The surface we are looking at is the end of a charged helix, the loop that follows it, and a neighbouring hydrophobic patch, with the target's tail lying along one edge. It belongs to a regulator protein from Gammaproteobacteria, and the binder covering it is an antibody Fv. Every structure and outcome here is a computer model's reading of the interface, and none comes from an experiment.

The target: MKNDIGQRLREERERLGLSQVAMSDIGGVKKLTQLRYEKGDSFPDAAYLSALSRFGLDVQYVVLGIHSPENL

The starting design: VH: QVQLVQSGAEVKKPGASVKVSCKASGYTVLKDHISWVRQAPGQGIEWMGWIILDNGETNYAQKVQGRVTMTTDRSTSTAYMDLRSLRSDDTAVYYCARLNDRPSPSSGSEYYEAVWGQGTTVTVSS VL: DVVMTQSPLSLPVTLGQPASISCRSSQSLVFDDGFTQLNWFQQRPGQSPRRLIYKVSNRDSGVPDRFSGSGSGTDFTLKISRVEAEDVGFYYCMQYQDFTATFGGGTKVEIK

Binder residues carry H: for the heavy chain or L: for the light, and target residues have no prefix. Numbering runs sequentially along each chain and follows no antibody scheme.

At the start, the light chain covers the target from Arg13 to Gln20, and L:Phe99 lies against Leu18, Ile26 and Phe55. The heavy chain meets Arg15, Leu16, Arg54, Phe55 and the tail around Glu70. Each trial makes a pair of replacements in the working design, the best so far, and is judged against it.

Trial 1 changes H:leucine 30 to aspartate and L:phenylalanine 35 to asparagine, and is predicted to be strongly deleterious. The leucine, in CDR-H1, rests against Asn71, and the phenylalanine, in CDR-L1, against Glu14. The variant cannot be placed reliably on the target, so its contacts are unknown. Smaller, polar side chains may give up useful packing. We keep the starting design.

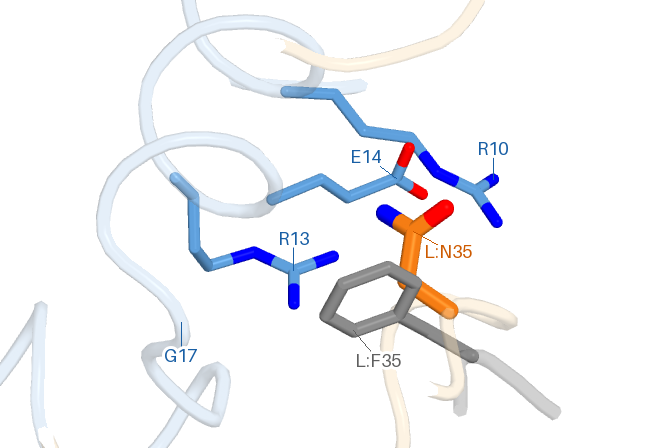
L:Phenylalanine 35 to asparagine, overlaid on the earlier pose near Arg13 and Glu14, with the old side chain gray, the new one orange and target residues blue. In every panel, a dashed line is a polar contact in that particular model; a bond that most other predictions lack is treated as absent in the text.

In trial 2, H:tyrosine 27 to lysine with L:aspartate 98 to leucine is predicted to be beneficial. Where the tyrosine only grazes Glu70, the lysine has a backbone hydrogen bond to it, and a positive charge plausibly suits this acidic neighbour. In CDR-L3, the leucine keeps the aspartate's backbone bond to Gly17, which needs no particular side chain. Elsewhere, H:Arg102 gains a hydrogen bond to His67 and L:Asp32 settles against Ser19. We cannot divide the credit, and both replacements enter the working design.

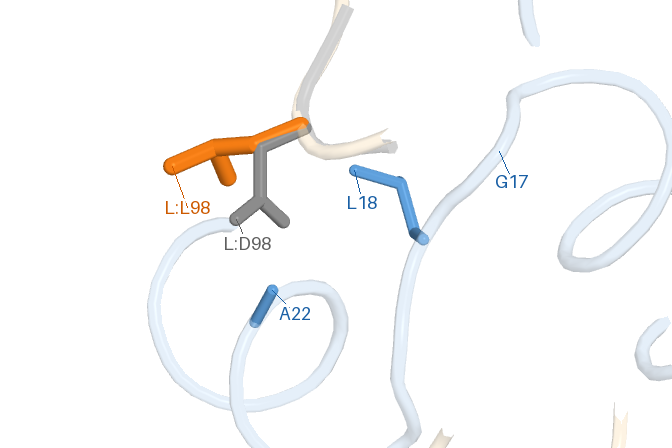
L:Aspartate 98 to leucine, beside Gly17, Leu18 and Ala22.

Trial 3 pairs L:aspartate 32 to tyrosine with L:tyrosine 96 to threonine. The predicted effect is severely deleterious. L:Asp32, in CDR-L1, forms a salt bridge with Lys31 and hydrogen bonds to the backbone of Gln20 and Val21, while L:Tyr96, in CDR-L3, covers Leu16 and Gly17. No dependable arrangement emerges for the variant. A bulky, neutral ring probably cannot stand in for that compact carboxylate, though the threonine may contribute too.

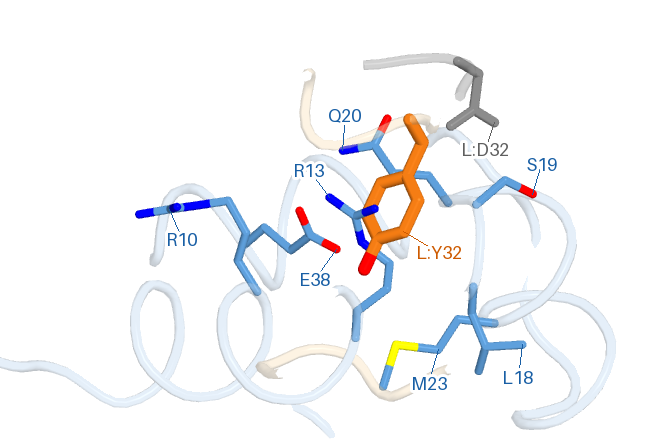
L:Aspartate 32 to tyrosine, overlaid on the earlier pose near Ser19 and Gln20.

For trial 4, we have H:leucine 53 to isoleucine and L:phenylalanine 35 to histidine, a pair predicted to be beneficial. Neither residue at H:53, in CDR-H2, makes lasting contact with the target. The histidine lies against Glu14 just as the phenylalanine does. A polar ring may be a better neighbour for a carboxylate, but the contacts themselves do not explain the gain. Both replacements are carried forward.

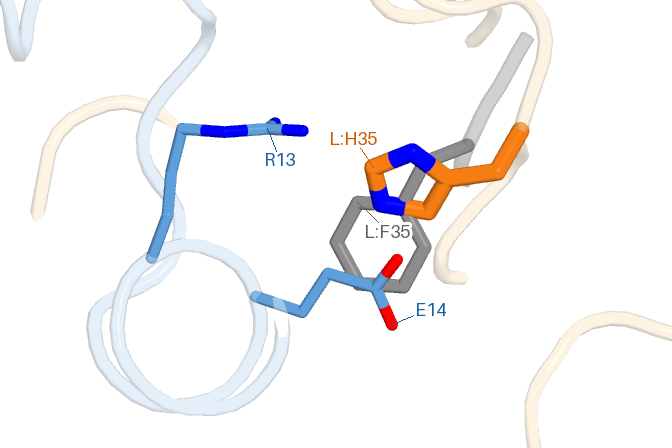
L:Phenylalanine 35 to histidine, next to Arg13 and Glu14.

Trial 5, H:asparagine 55 to phenylalanine plus H:serine 104 to methionine, is predicted to be deleterious. The asparagine, in CDR-H2, hydrogen bonds to the backbone of Arg54, whereas the ring can only lean on Ser53 and Arg54. In CDR-H3, the methionine loses the serine's faint touch on Glu11. H:Thr28 gains a bond to Glu70, but H:His33 slips off Leu16 and L:Asp32 loses its packing against Lys31. The new packing seems a poor trade, and the working design stays.

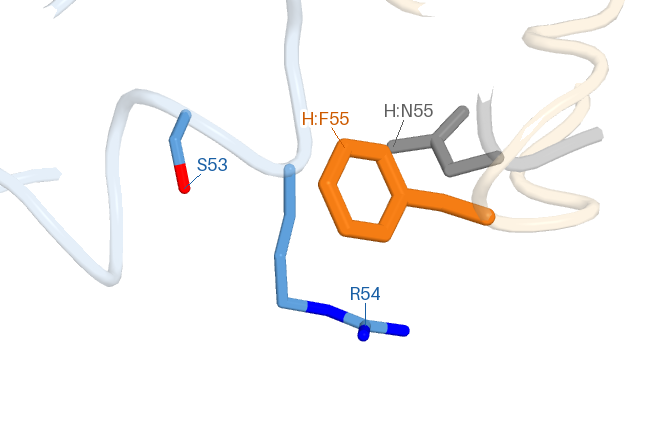
H:Asparagine 55 to phenylalanine, alongside Ser53 and Arg54.

Trial 6 takes H:aspartate 32 to glycine and L:phenylalanine 99 to asparagine, and the prediction is deleterious. Glycine gives up the CDR-H1 salt bridge with Arg15. Asparagine merely skims the patch where the phenylalanine meets Leu18, Ile26 and Phe55, as we might expect of a small amide on a greasy surface. H:Glu57 also leaves Phe55. New polar contacts, from H:Arg102 to Glu14 and from H:Ser104 to Glu11 and Tyr61, apparently fail to compensate.

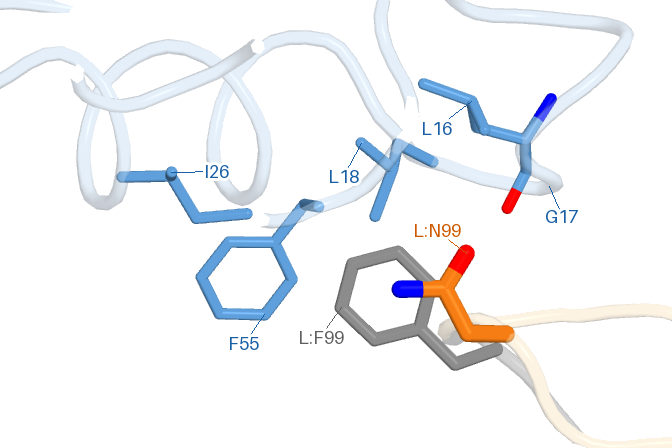
L:Phenylalanine 99 to asparagine, among Leu16, Leu18, Ile26 and Phe55.

With H:glycine 26 to glutamine and H:arginine 102 to serine, trial 7 is predicted to be strongly deleterious. The glycine hardly reaches Glu70. The arginine, in CDR-H3, bridges to Glu12, bonds to His67 and lies against Arg15 despite their like charges. The variant's position is uncertain. Serine probably lacks the reach and charge for that role, although replacing a glycine can also strain a loop.

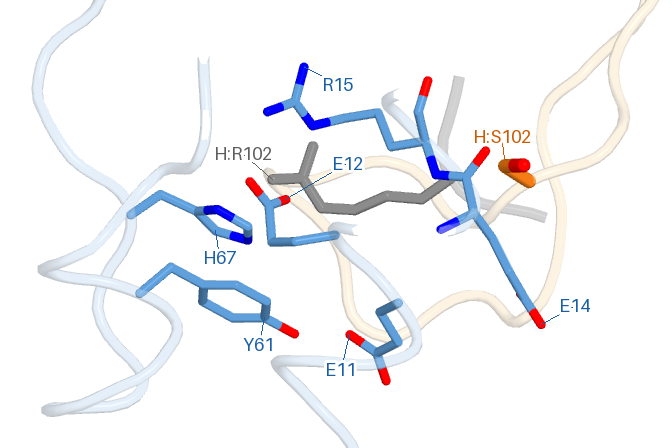
H:Arginine 102 to serine, with Glu12, Arg15 and His67.

Trial 8 combines H:isoleucine 52 to phenylalanine with L:glutamine 37 to arginine. This is predicted to be highly deleterious. The isoleucine, in CDR-H2, sits against Phe55, and the glutamine, in CDR-L1, hydrogen bonds to the backbone of Glu14. The model finds no convincing fit for the variant. Both new side chains are larger, so crowding is a possible cause.

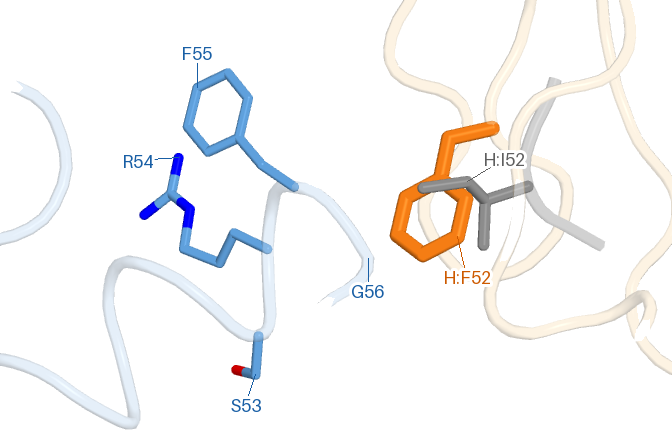
H:Isoleucine 52 to phenylalanine, near Arg54, Phe55 and Gly56.

In trial 9, L:aspartate 32 to asparagine and L:phenylalanine 99 to arginine are together predicted to be severely deleterious. Asparagine keeps the aspartate's shape but lacks the charge that pairs with Lys31. Arginine brings a charge to the position facing Leu18, Ile26 and Phe55. Either could explain why the variant has no trustworthy placement.

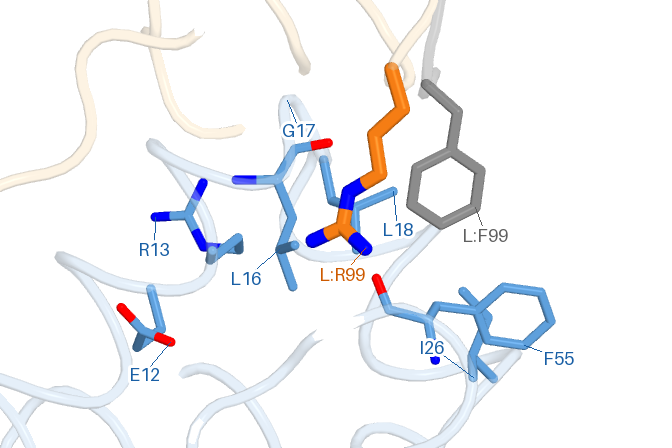
L:Phenylalanine 99 to arginine, overlaid on the earlier pose by Leu18, Ile26 and Phe55.

Trial 10 turns H:lysine 31 to serine and L:lysine 55 to tyrosine, with a strongly deleterious predicted result. The first lysine, in CDR-H1, lies against Asp58, and the second, in CDR-L2, forms a salt bridge with Glu14. The new contacts cannot be read with confidence, but removing positive charges from beside acidic residues is a likely cost.

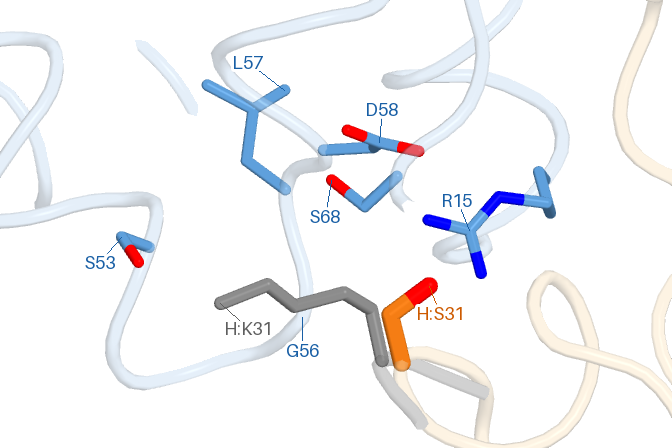
H:Lysine 31 to serine, overlaid on the earlier pose near Ser53, Gly56 and Asp58.

Trial 11, H:threonine 28 to aspartate with H:proline 105 to isoleucine, is predicted to be highly deleterious. The threonine only brushes Glu70 and the proline only brushes Glu11, yet the variant has no reliable fit. Such faint contacts do not explain it. Perhaps the aspartate repels Glu70, or the proline helps shape CDR-H3.

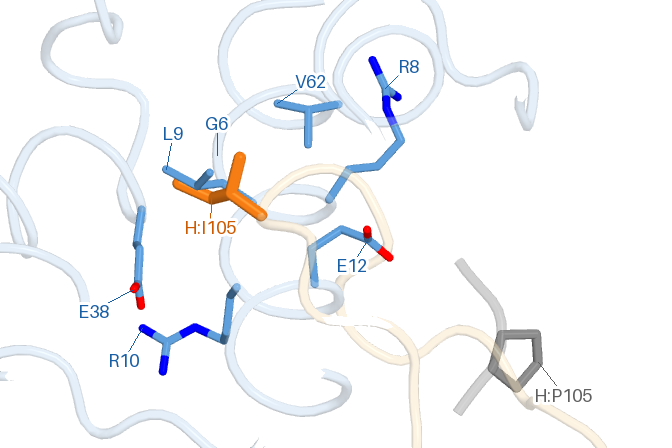
H:Proline 105 to isoleucine, overlaid on the earlier pose near Arg8, Arg10 and Glu12.

Trial 12 brings H:tyrosine 112 to phenylalanine and L:aspartate 33 to serine, and its predicted effect is strongly deleterious. The tyrosine, in CDR-H3, has just a glancing contact with His67. The aspartate, in CDR-L1, touches Gln20 and forms salt bridges with Arg10 and Arg13, although the like-charged Glu14 is close. The variant's placement is unresolved. Losing those bridges looks the likelier cause, but the pairing cannot prove it.

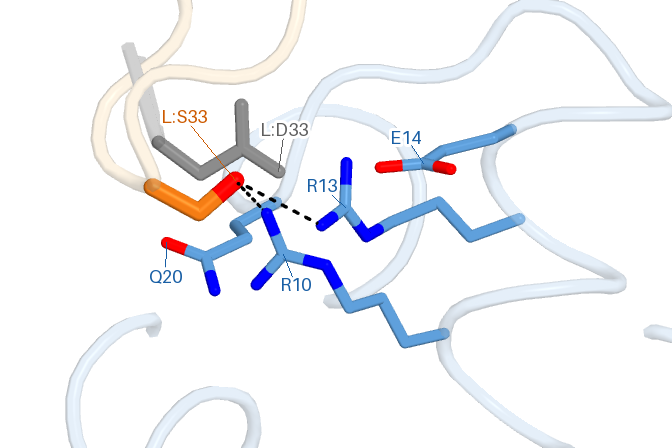
L:Aspartate 33 to serine, with Arg10, Arg13, Glu14 and Gln20.

Trial 13 repeats H:isoleucine 52 to phenylalanine, now with H:tyrosine 112 to glutamine, and is predicted to be deleterious. The ring spreads beyond Phe55 to Arg54 and Gly56, while the glutamine has no steady partner. L:Phe99 gains Leu16, but H:His33 loses both Leu16 and its bond to the Phe55 backbone, and H:Glu57 comes away from Phe55. The larger residue seems to displace its neighbours. The milder setback suggests that L:Arg37 adds harm of its own in trial 8.

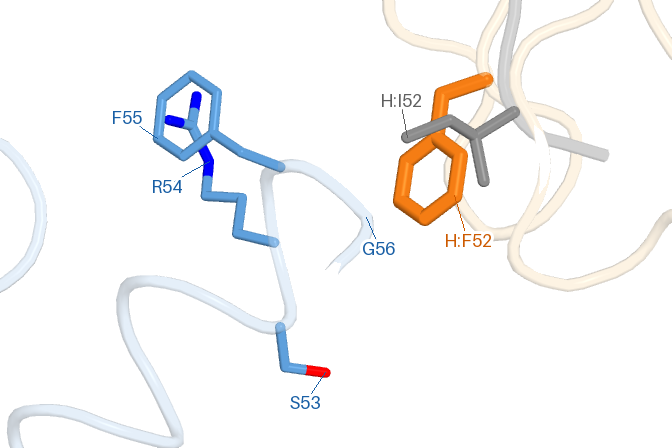
H:Isoleucine 52 to phenylalanine, with Ser53, Arg54, Phe55 and Gly56.

In trial 14, the replacements are H:histidine 33 to isoleucine and H:glycine 108 to threonine, and the prediction is severely deleterious. In CDR-H1, isoleucine still meets Leu16, but it cannot make the histidine's hydrogen bond to the Phe55 backbone. Position H:108, in CDR-H3, stays clear of the target. H:Lys31 gains a bond to Ser53, while H:Asp32 loses its bridge to Arg15 and H:Glu57 its packing against Arg54 and Phe55. The histidine may therefore hold this whole region in register.

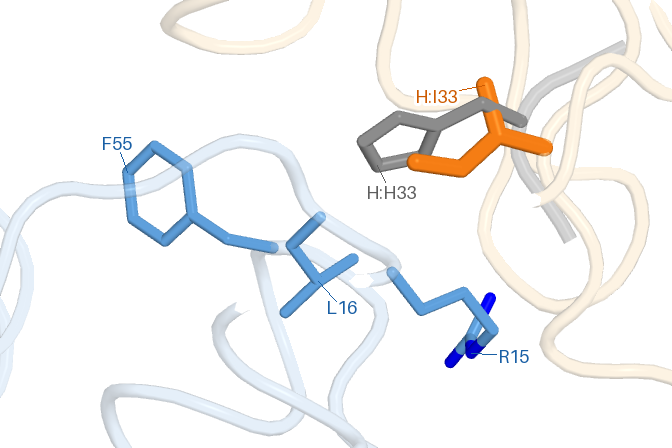
H:Histidine 33 to isoleucine, beside Arg15, Leu16 and Phe55.

Trial 15 swaps L:aspartate 33 to leucine and L:glutamine 37 to leucine. Together they are predicted to be strongly deleterious. Leucine can supply neither the salt bridges to Arg10 and Arg13 nor the side-chain bond to the Glu14 backbone. The model cannot settle on a complex, plausibly because this stretch needs polar partners.

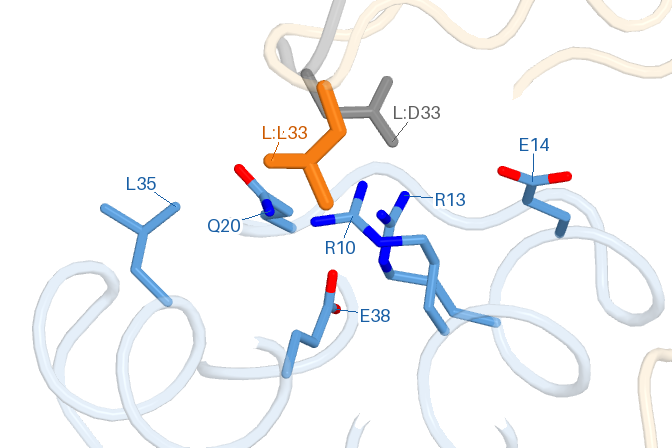
L:Aspartate 33 to leucine, overlaid on the earlier pose near Arg10, Arg13 and Gln20.

For trial 16, H:histidine 33 to phenylalanine with L:aspartate 33 to asparagine is predicted to be highly deleterious. Both roughly preserve shape, but phenylalanine cannot bond to the Phe55 backbone, and asparagine has no charge for Arg10 and Arg13. No credible placement results, which suggests that shape alone is insufficient at one or both positions.

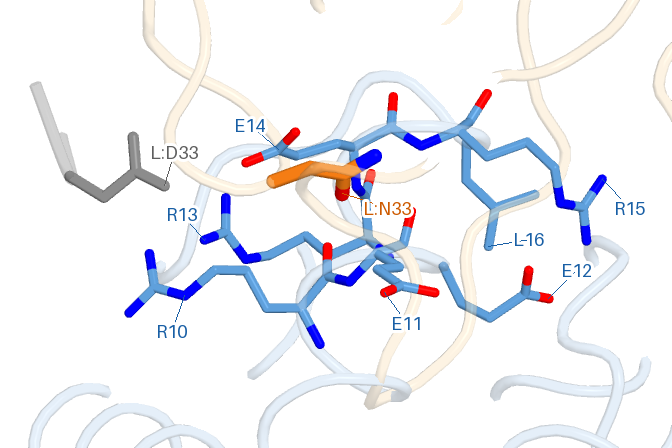
L:Aspartate 33 to asparagine, overlaid on the earlier pose near Arg10, Arg13 and Glu14.

Trial 17 changes H:lysine 27 to arginine and L:tyrosine 96 to arginine, and is predicted to be beneficial. H:Arg27 trades the backbone bond for packing and a salt bridge with Glu70. Where the tyrosine rests on Gly17, L:Arg96 hydrogen bonds to the backbone of Arg15 and Leu16. Carbonyls at a helix end often welcome such a long, positive donor, a role the threonine of trial 3 is probably too short to fill. H:Asp101 gains packing and a backbone bond with Arg15, while L:Leu98 loses its bond to Gly17. Either arginine may drive the gain, and both join the working design.

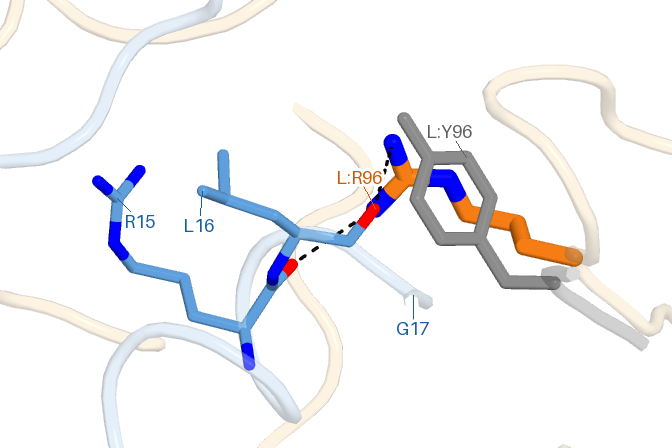
L:Tyrosine 96 to arginine, by Arg15, Leu16 and Gly17.

Trial 18 makes H:arginine 27 to histidine and L:aspartate 32 to histidine, for a severely deleterious predicted outcome. The original residues form salt bridges with Glu70 and Lys31, and the aspartate also bonds to the backbone of Gln20 and Val21. Mostly neutral histidine is probably a poor substitute in either place, and the variant cannot be positioned with confidence.

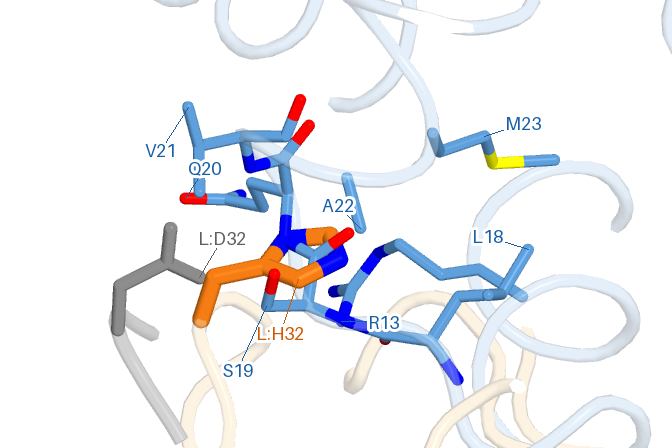
L:Aspartate 32 to histidine, overlaid on the earlier pose near Ser19, Gln20 and Val21.

The best design overall is thus the one from trial 17, carrying H:Arg27, H:Ile53, L:His35, L:Arg96 and L:Leu98. It is predicted to be far better than the start, with a confidently modelled interface.

Its sequence: VH: QVQLVQSGAEVKKPGASVKVSCKASGRTVLKDHISWVRQAPGQGIEWMGWIIIDNGETNYAQKVQGRVTMTTDRSTSTAYMDLRSLRSDDTAVYYCARLNDRPSPSSGSEYYEAVWGQGTTVTVSS VL: DVVMTQSPLSLPVTLGQPASISCRSSQSLVFDDGHTQLNWFQQRPGQSPRRLIYKVSNRDSGVPDRFSGSGSGTDFTLKISRVEAEDVGFYYCMQRQLFTATFGGGTKVEIK

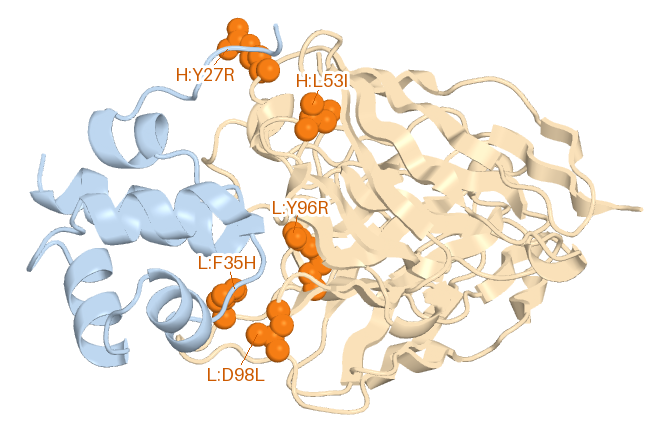
The whole final complex, with the target pale blue, the binder pale orange and the side chains that differ from the start as orange spheres.

So what does this target want? Since the replacements come in pairs, each assignment is an inference. The predictions favor matched charges: aspartates at L:32 for Lys31, L:33 for Arg13 and H:32 for Arg15, with lysine at L:55 for Glu14 and arginine at H:27 for Glu70. They favor hydrogen bond donors aimed at the target's backbone, namely H:His33, H:Asn55 and L:Arg96. For packing, they favor phenylalanine at L:99 on the hydrophobic patch, isoleucine at H:52 against Phe55, and histidine at L:35 against Glu14.

The predictions argue against neutralizing the CDR-L1 aspartates, even with asparagine, and against polar or charged side chains at L:99. They also discourage extra bulk at H:52, shortening H:Arg102, and trading a hydrogen bond to the backbone for hydrophobic contact alone.